# Substitutions in a minibinder against 4-alpha-glucanotransferase

Target, 4-alpha-glucanotransferase from the PACMAD clade (possibly a single domain): MITMKTSMQVMQELGLIGLRIQRMPSEPNLEFGIPSQYSYMTVCAPSCHDCSTLRAWWEEDEGRRSRFYKTVVGSDEEPPSRCTPEVVHFIVQQHFDAPSMWAIFPLQDLLALKDKYTTRPAPEETINDPTNPKHYWRFRVHVTLESLLNDKDIQATIKDLVTSSGRSFPGKKAEGADESGEKLSKVQLNGKA

Starting minibinder, 63 residues: SEIIVRVRRVDEDDDHLDVHVIARQNPDRTTVITMDSSGVDPFSDEEIERVADLAAEIFFNIL

Co-folded model of the target and the binder:
Amino acid sequence: MITMKTSMQVMQELGLIGLRIQRMPSEPNLEFGIPSQYSYMTVCAPSCHDCSTLRAWWEEDEGRRSRFYKTVVGSDEEPPSRCTPEVVHFIVQQHFDAPSMWAIFPLQDLLALKDKYTTRPAPEETINDPTNPKHYWRFRVHVTLESLLNDKDIQATIKDLVTSSGRSFPGKKAEGADESGEKLSKVQLNGKA
Amino acid sequence: SEIIVRVRRVDEDDDHLDVHVIARQNPDRTTVITMDSSGVDPFSDEEIERVADLAAEIFFNIL
């Protein structure tokens, strides 16, 4: 079987683009990445497929979030012990604003921008549930997507982050809800890989 | 510029779906939203199509 690879995957295998996961910087003496300082030839993400969600990561370790506040946020204030929408917004906005060629956002991290999506304990979001296999997993993605379709508030929040960062269509940042912006965002959709 | 939704099974016997919403809305930048799920039952082709359609509908207006 021939596996199709994205241009990002080919560039990474050839050493042409670097991976930047904020919680796992490659520098030996740096605890957290600083997305504004990434080079263009990078892929950035606040979390990865093989690691805990942003919420779980934040809530696991008091010392770590204090160090994050001091070194990344630049604040001596005590961080919230819970991963609040404000914390999520800060981290997500850092990645949207980064100069990286590719920015990758797990949906569960974006959903944490709103309190309504953080009612479950963070460990339940991160790990599949092997003790309740049939009922739980088959409909979680489907139910979540349907509720997301109907949630215009979270959609607007994500859209604002996309447009304010300049990662959307050229000119969308200056748009005042103009119909021309909708025409520019209308794209060819490909529903299957 | 375009938005592409890729949905695939991780392997033939796996109940894991890998969903990528890939937006190249700026010639120099690409944004990807990823969704992962796993479970006990394999997803049917109809369920995969529905996931792809829903993801496209949601993110067409966002990205």

The binder's third strand pairs with a target strand, with backbone hydrogen bonds from binder T30, V32 and T34 forming a ladder along target M101, A103, F105 and L107. The binder's helix lays L54, I58 and I62 along a largely hydrophobic target surface that includes L145, L148, L149 and I158. A binder loop, Q25 to R29, meets the target loop from G166 to F169.

All structures and outcomes here are computed predictions, with no measured affinities behind them. Each mutant is made from and compared with the reference, the best design so far, initially the starting sequence.

## 1. F43L and E57F

Binder F43 sits in a loop without lasting target contact, while E57, on the helix, rests against target L149. The mutant ranks far worse.

L43 stays off the target and F57 still meets L149, with the binder somewhat displaced. Losing F43 may weaken the binder's core, or a ring may suit the interface edge poorly, but the two effects cannot be separated.

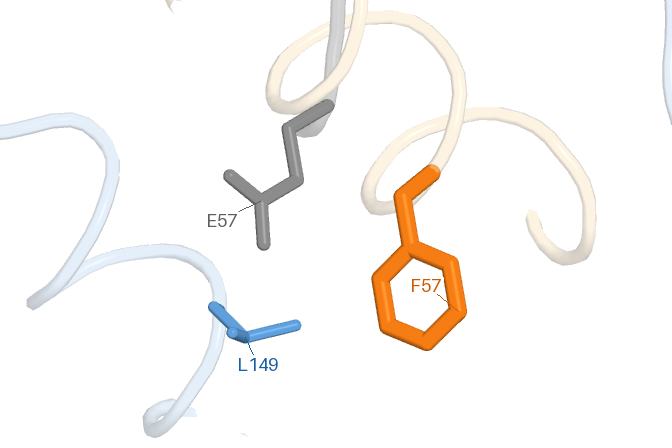
E57F beside target L149, with the old side chain gray, the new one orange and target residues blue. Here and below, any dashes link polar atoms that lie close in one sampled model; the discussion ignores those that don't recur across predictions.

## 2. S1L and T34V

The binder's N-terminal S1 touches target F169, and T34, in the third strand, shares backbone hydrogen bonds with target F105 and L107. Predicted binding is essentially unchanged, and the reference stays.

L1 leaves F169 and binder L63 loses target V162, but V34 keeps the strand pairing. Those bonds do not need threonine's hydroxyl, which probably explains why the similarly shaped valine is tolerated.

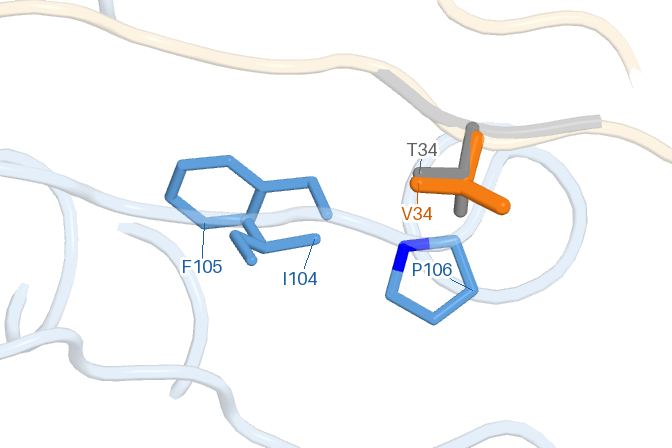
T34V with target I104, F105 and P106.

## 3. V51P

V51, on the binder's helix, only grazes target L145. Predicted binding is sharply reduced.

The binder moves, bringing P51 against target W137 and binder I3 and L63 to target F169. Proline lacks the amide hydrogen a helix needs, so distortion likely outweighs these new contacts.

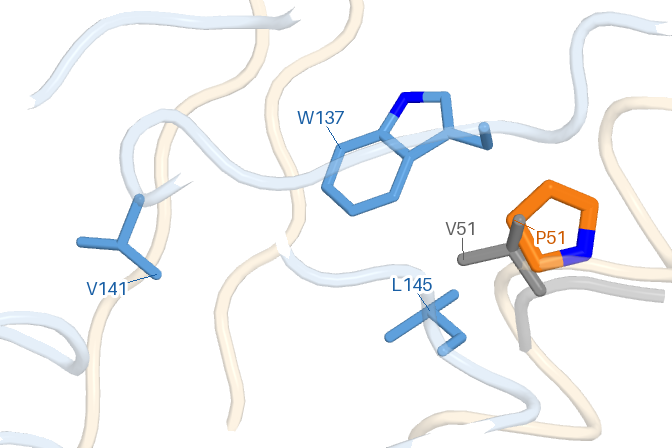
V51P with target W137, V141 and L145.

## 4. N26D

Binder loop residue N26 hydrogen-bonds to the backbone of target G166. The mutant ranks about level with the reference and is not kept.

D26 holds no persistent contact as the binder resettles, suggesting that the original bond contributes little.

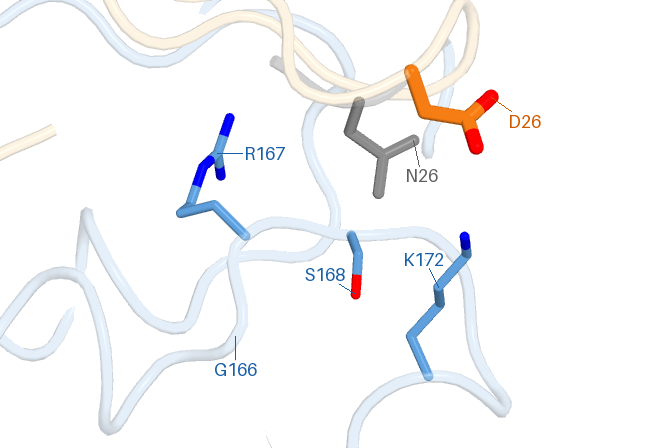
N26D with target G166, R167, S168 and K172.

## 5. V5P and V51F

V5, in the binder's first strand, bonds through its backbone to that of target N190, and helical V51 lightly brushes target L145. This pair ranks far worse.

P5 loses the bond, while F51 leans on L145 and binder H16 reaches target W137. Proline may disrupt the binder's sheet, though crowding by the larger F51 could also contribute.

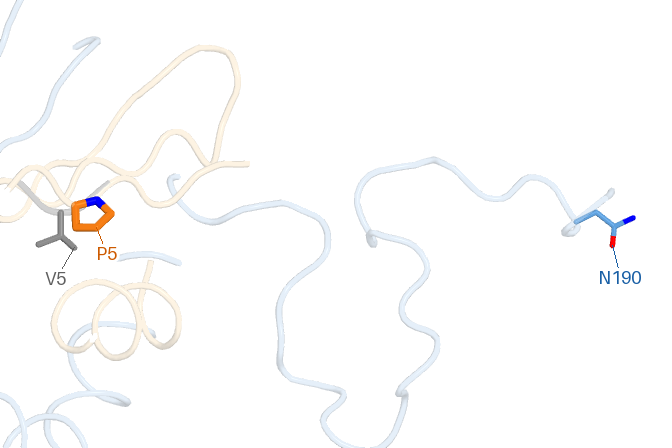
V5P with target N190.

## 6. I4P

Binder I4, also in the first strand, has only marginal contact with target N190. Predicted binding is greatly reduced.

P4 has no stable target partner, and the repositioned binder loses the contact of its Q25 with target S168 while gaining others. Since I4 offers the target so little, damage to the binder's own sheet is the likelier cause.

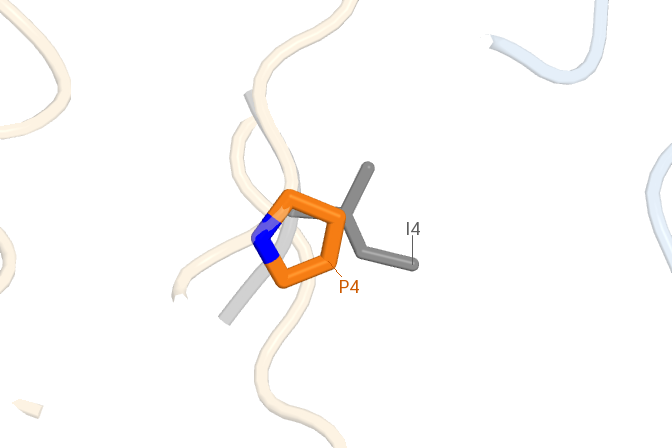
I4P, with the old binder laid onto the new pose and no target residue near enough to draw.

## 7. L54P

From the middle of the binder's helix, L54 presses against target L145 and E146. The mutant ranks far worse.

The complex can no longer be modelled reliably, so no new contacts can be read. Proline plausibly both removes a hydrophobic anchor and bends the helix.

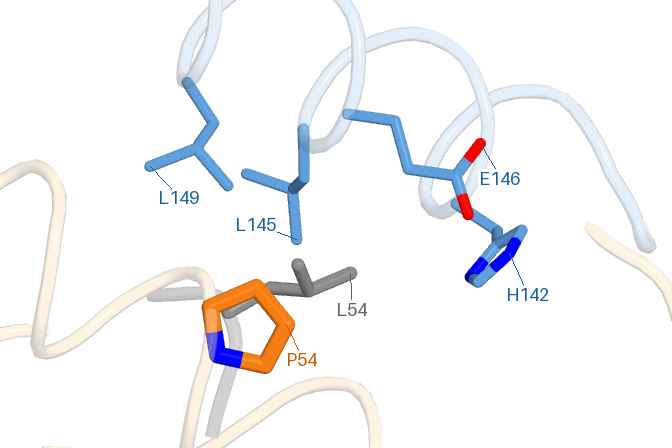
L54P laid onto the reference pose, with target H142, L145, E146 and L149.

## 8. H16L

H16, in the binder's second strand, makes no consistent contact with the target. Predicted binding remains about the same, so histidine stays.

L16 reaches target I127 and R138, but binder R29 loses target P99 and binder L63 loses target V162. The gains and losses may cancel.

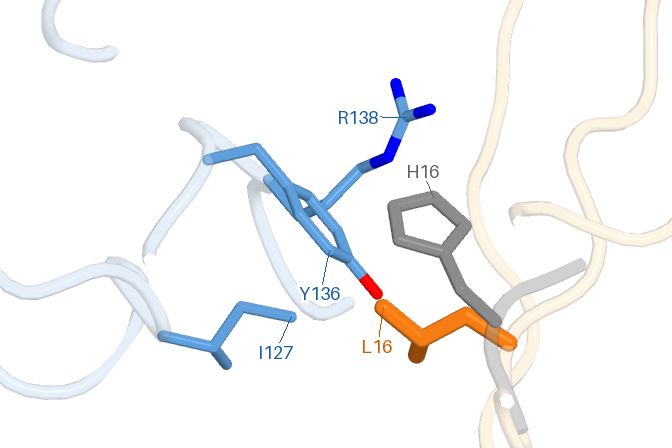
H16L with target I127, Y136 and R138, the old binder laid onto the new pose.

## 9. V32Y and I62S

Binder V32 sits against target W102 and I104 and pairs with the backbone of A103 and F105. At the end of the binder's helix, I62 touches target Q155, I158 and K159. Predicted binding is reduced.

Y32 keeps its partners and adds target M8. S62 still meets Q155 and I158 but trades packing with K159 for a backbone bond. Serine probably covers this surface less well, or tyrosine may be too bulky; this mutant cannot tell the two apart.

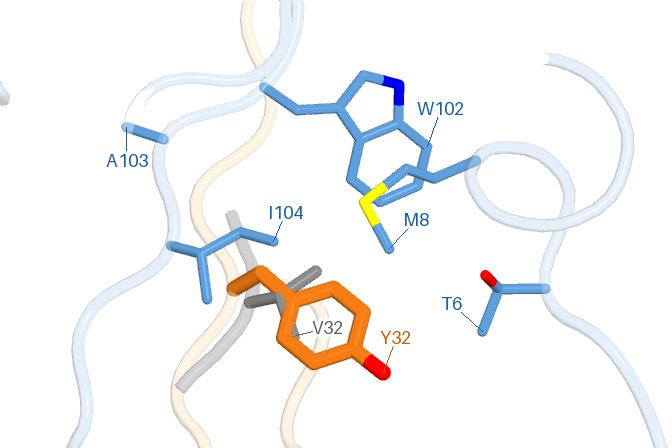
V32Y with target T6, M8, W102, A103 and I104.

## 10. I3M and R29N

I3, in the binder's first strand, has no regular target partner. Binder loop residue R29 bonds to the backbone of target A98 and lies against P99 and the like-charged R167. Together the substitutions rank far worse.

No dependable placement of the binder emerges. Asparagine removes a possible repulsion but may be too short to replace arginine's contacts, and I3M could share the blame.

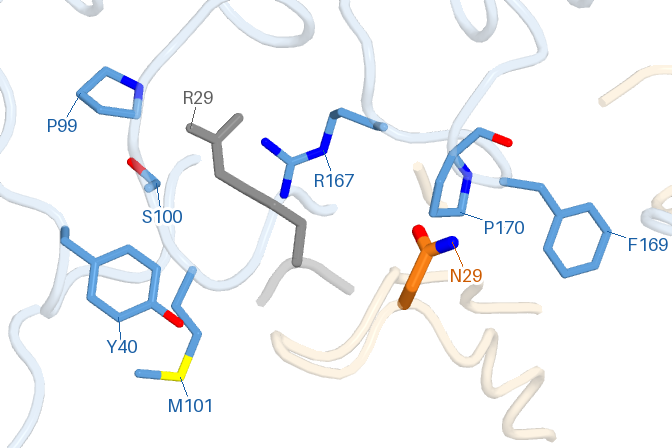
R29N laid onto the reference pose, with nearby target residues including Y40, P99 and R167.

## 11. L63F

The binder's C-terminal L63 rests on target V162. The mutant ranks better and becomes the reference.

F63 keeps V162 and adds both packing and a backbone hydrogen bond with target F169. As the binder adjusts, its I3 also meets F169, its I4 and V5 reach target Q188, and its R29 comes off target R167. The larger ring likely helps by bridging the nonpolar V162 and F169.

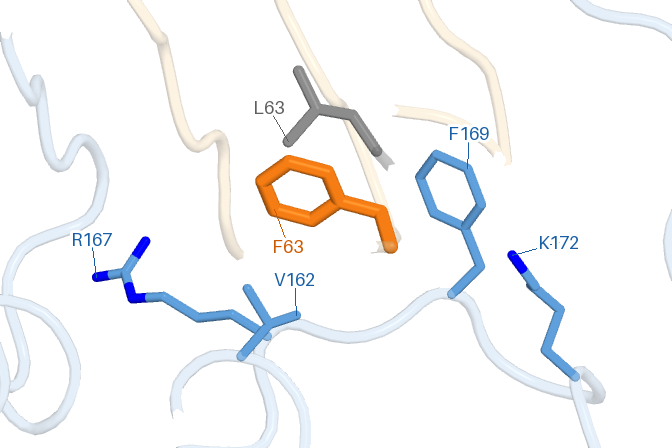
L63F with target V162, R167, F169 and K172.

## 12. D28E and I33K

Binder loop residue D28 hydrogen-bonds through its backbone to target Y40. In the third strand, I33 nestles among target F105, L107 and L110. Predicted binding is strongly reduced.

The binder docks differently, with K33 disengaged and E28 just skimming target F169. The cost of burying lysine in a hydrophobic patch is the likeliest reason, although an effect of D28E is not excluded.

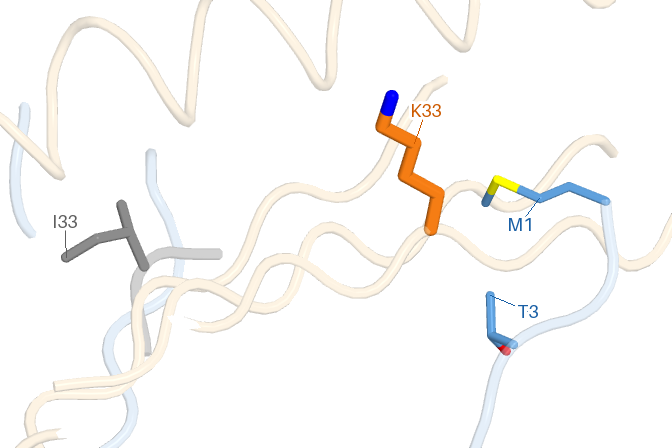
I33K with target M1 and T3, the old binder laid onto the new pose.

## 13. H16Q and Q25N

Binder H16 still lacks a lasting contact, while loop residue Q25 bonds to the backbone of target G166 and touches R167 and F169. The ranking hardly moves, and neither substitution is kept.

Q16 remains free. The shorter N25 loses the G166 bond and lies against target S168 and F169. The binder's first strand loses contacts with target Q188 and N190, perhaps offset by binder R29 and V40 reaching target R167 and N132, respectively.

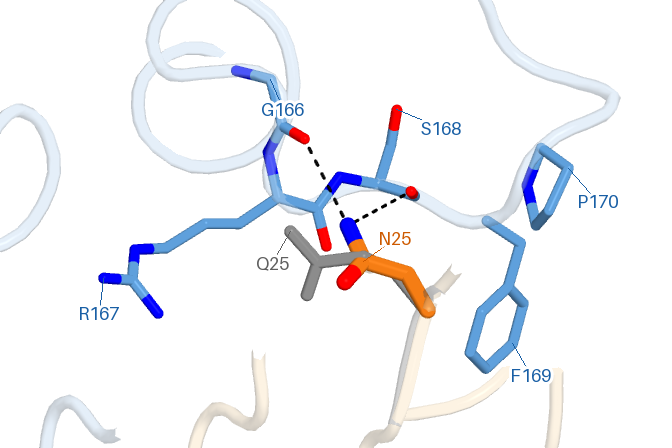
Q25N with target G166 through P170.

## 14. S37L and F60R

S37, in the binder's third strand, does not engage the target. Helical F60 touches target F169 and K183, and its backbone bonds to target K172. Predicted binding is improved, and both substitutions enter the reference.

The binder holds its position, with L37 now against target L145 and R60 free of the target. Binder R29 gains target S165 and R167 but loses P99. Leucine plausibly extends the hydrophobic interface while arginine suits solvent exposure, though neither can be credited alone.

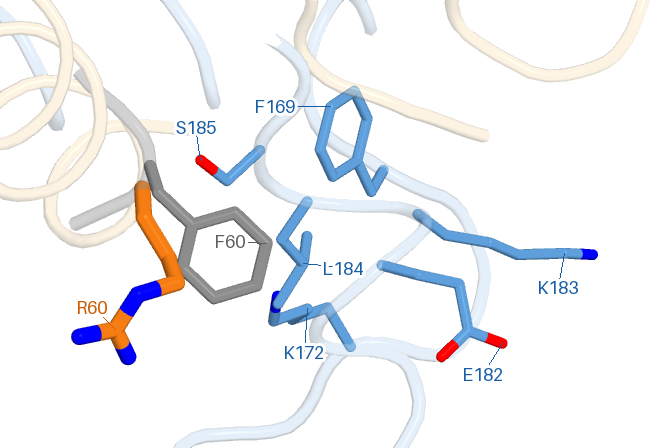
F60R with target F169, K172 and E182 through S185.

## 15. E2G and M35I

E2, in the binder's first strand, is in faint contact with target F169, and M35, in the third, lies on target L107. Predicted binding is effectively unchanged, so the reference stands.

G2 and I35 keep those contacts, though binder R29 loses its bond to target S165. Either hydrophobic side chain seems adequate to cover L107.

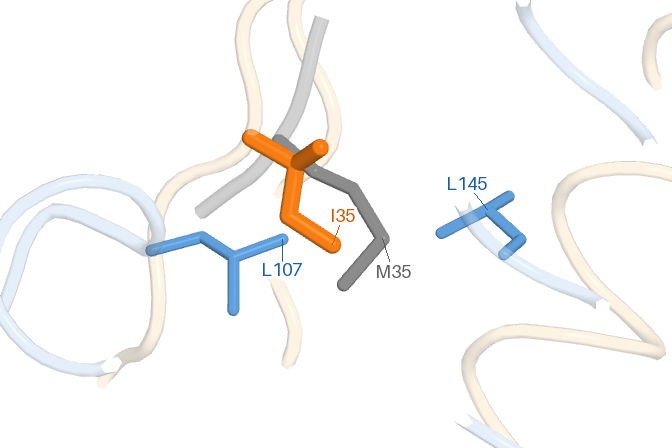
M35I with target L107 and L145.

## The final design and what the target wants

The best design is mutant 14, which carries S37L, F60R and L63F. It ranks better than the start, and its interface is predicted with confidence.

Final sequence: SEIIVRVRRVDEDDDHLDVHVIARQNPDRTTVITMDLSGVDPFSDEEIERVADLAAEIFRNIF

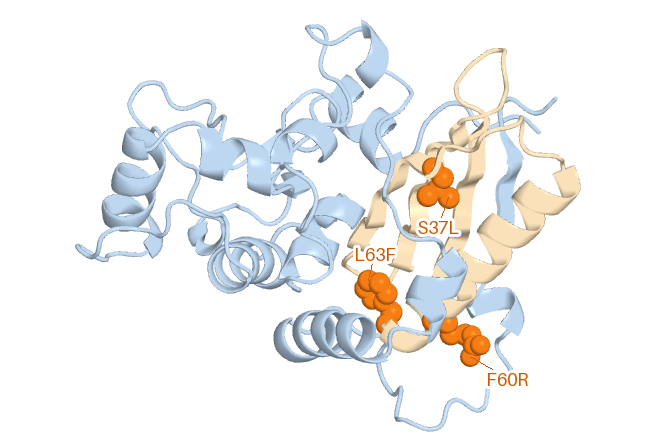
The final complex, with the target pale blue, the binder pale orange and side chains that differ from the start as orange spheres.

The predictions favor a binder whose T30, V32 and T34 pair with the target backbone between M101 and L107, with valine also tolerated at 34. They favor hydrophobic side chains along this strand: isoleucine at 33 for target F105, L107 and L110, methionine or isoleucine at 35, and leucine at 37 for target L145, the last tested only together with R60.

On the binder's helix, nonpolar L54, I58 and I62 cover the target surface from L145 to V162, and an aromatic residue at 63 links target V162 to F169. In the binder's loop, the long R29 appears worth keeping, whereas small polar changes at 25 and 26 matter little.

The predictions disfavor proline in the binder's helix or first strand, even where target contact is minimal. Paired substitutions also caution, less conclusively, against charge at 33, bulk at 32, a small polar residue at 62, and F43L with E57F. Added contacts appear to help only when the fold and the hydrophobic interface are preserved.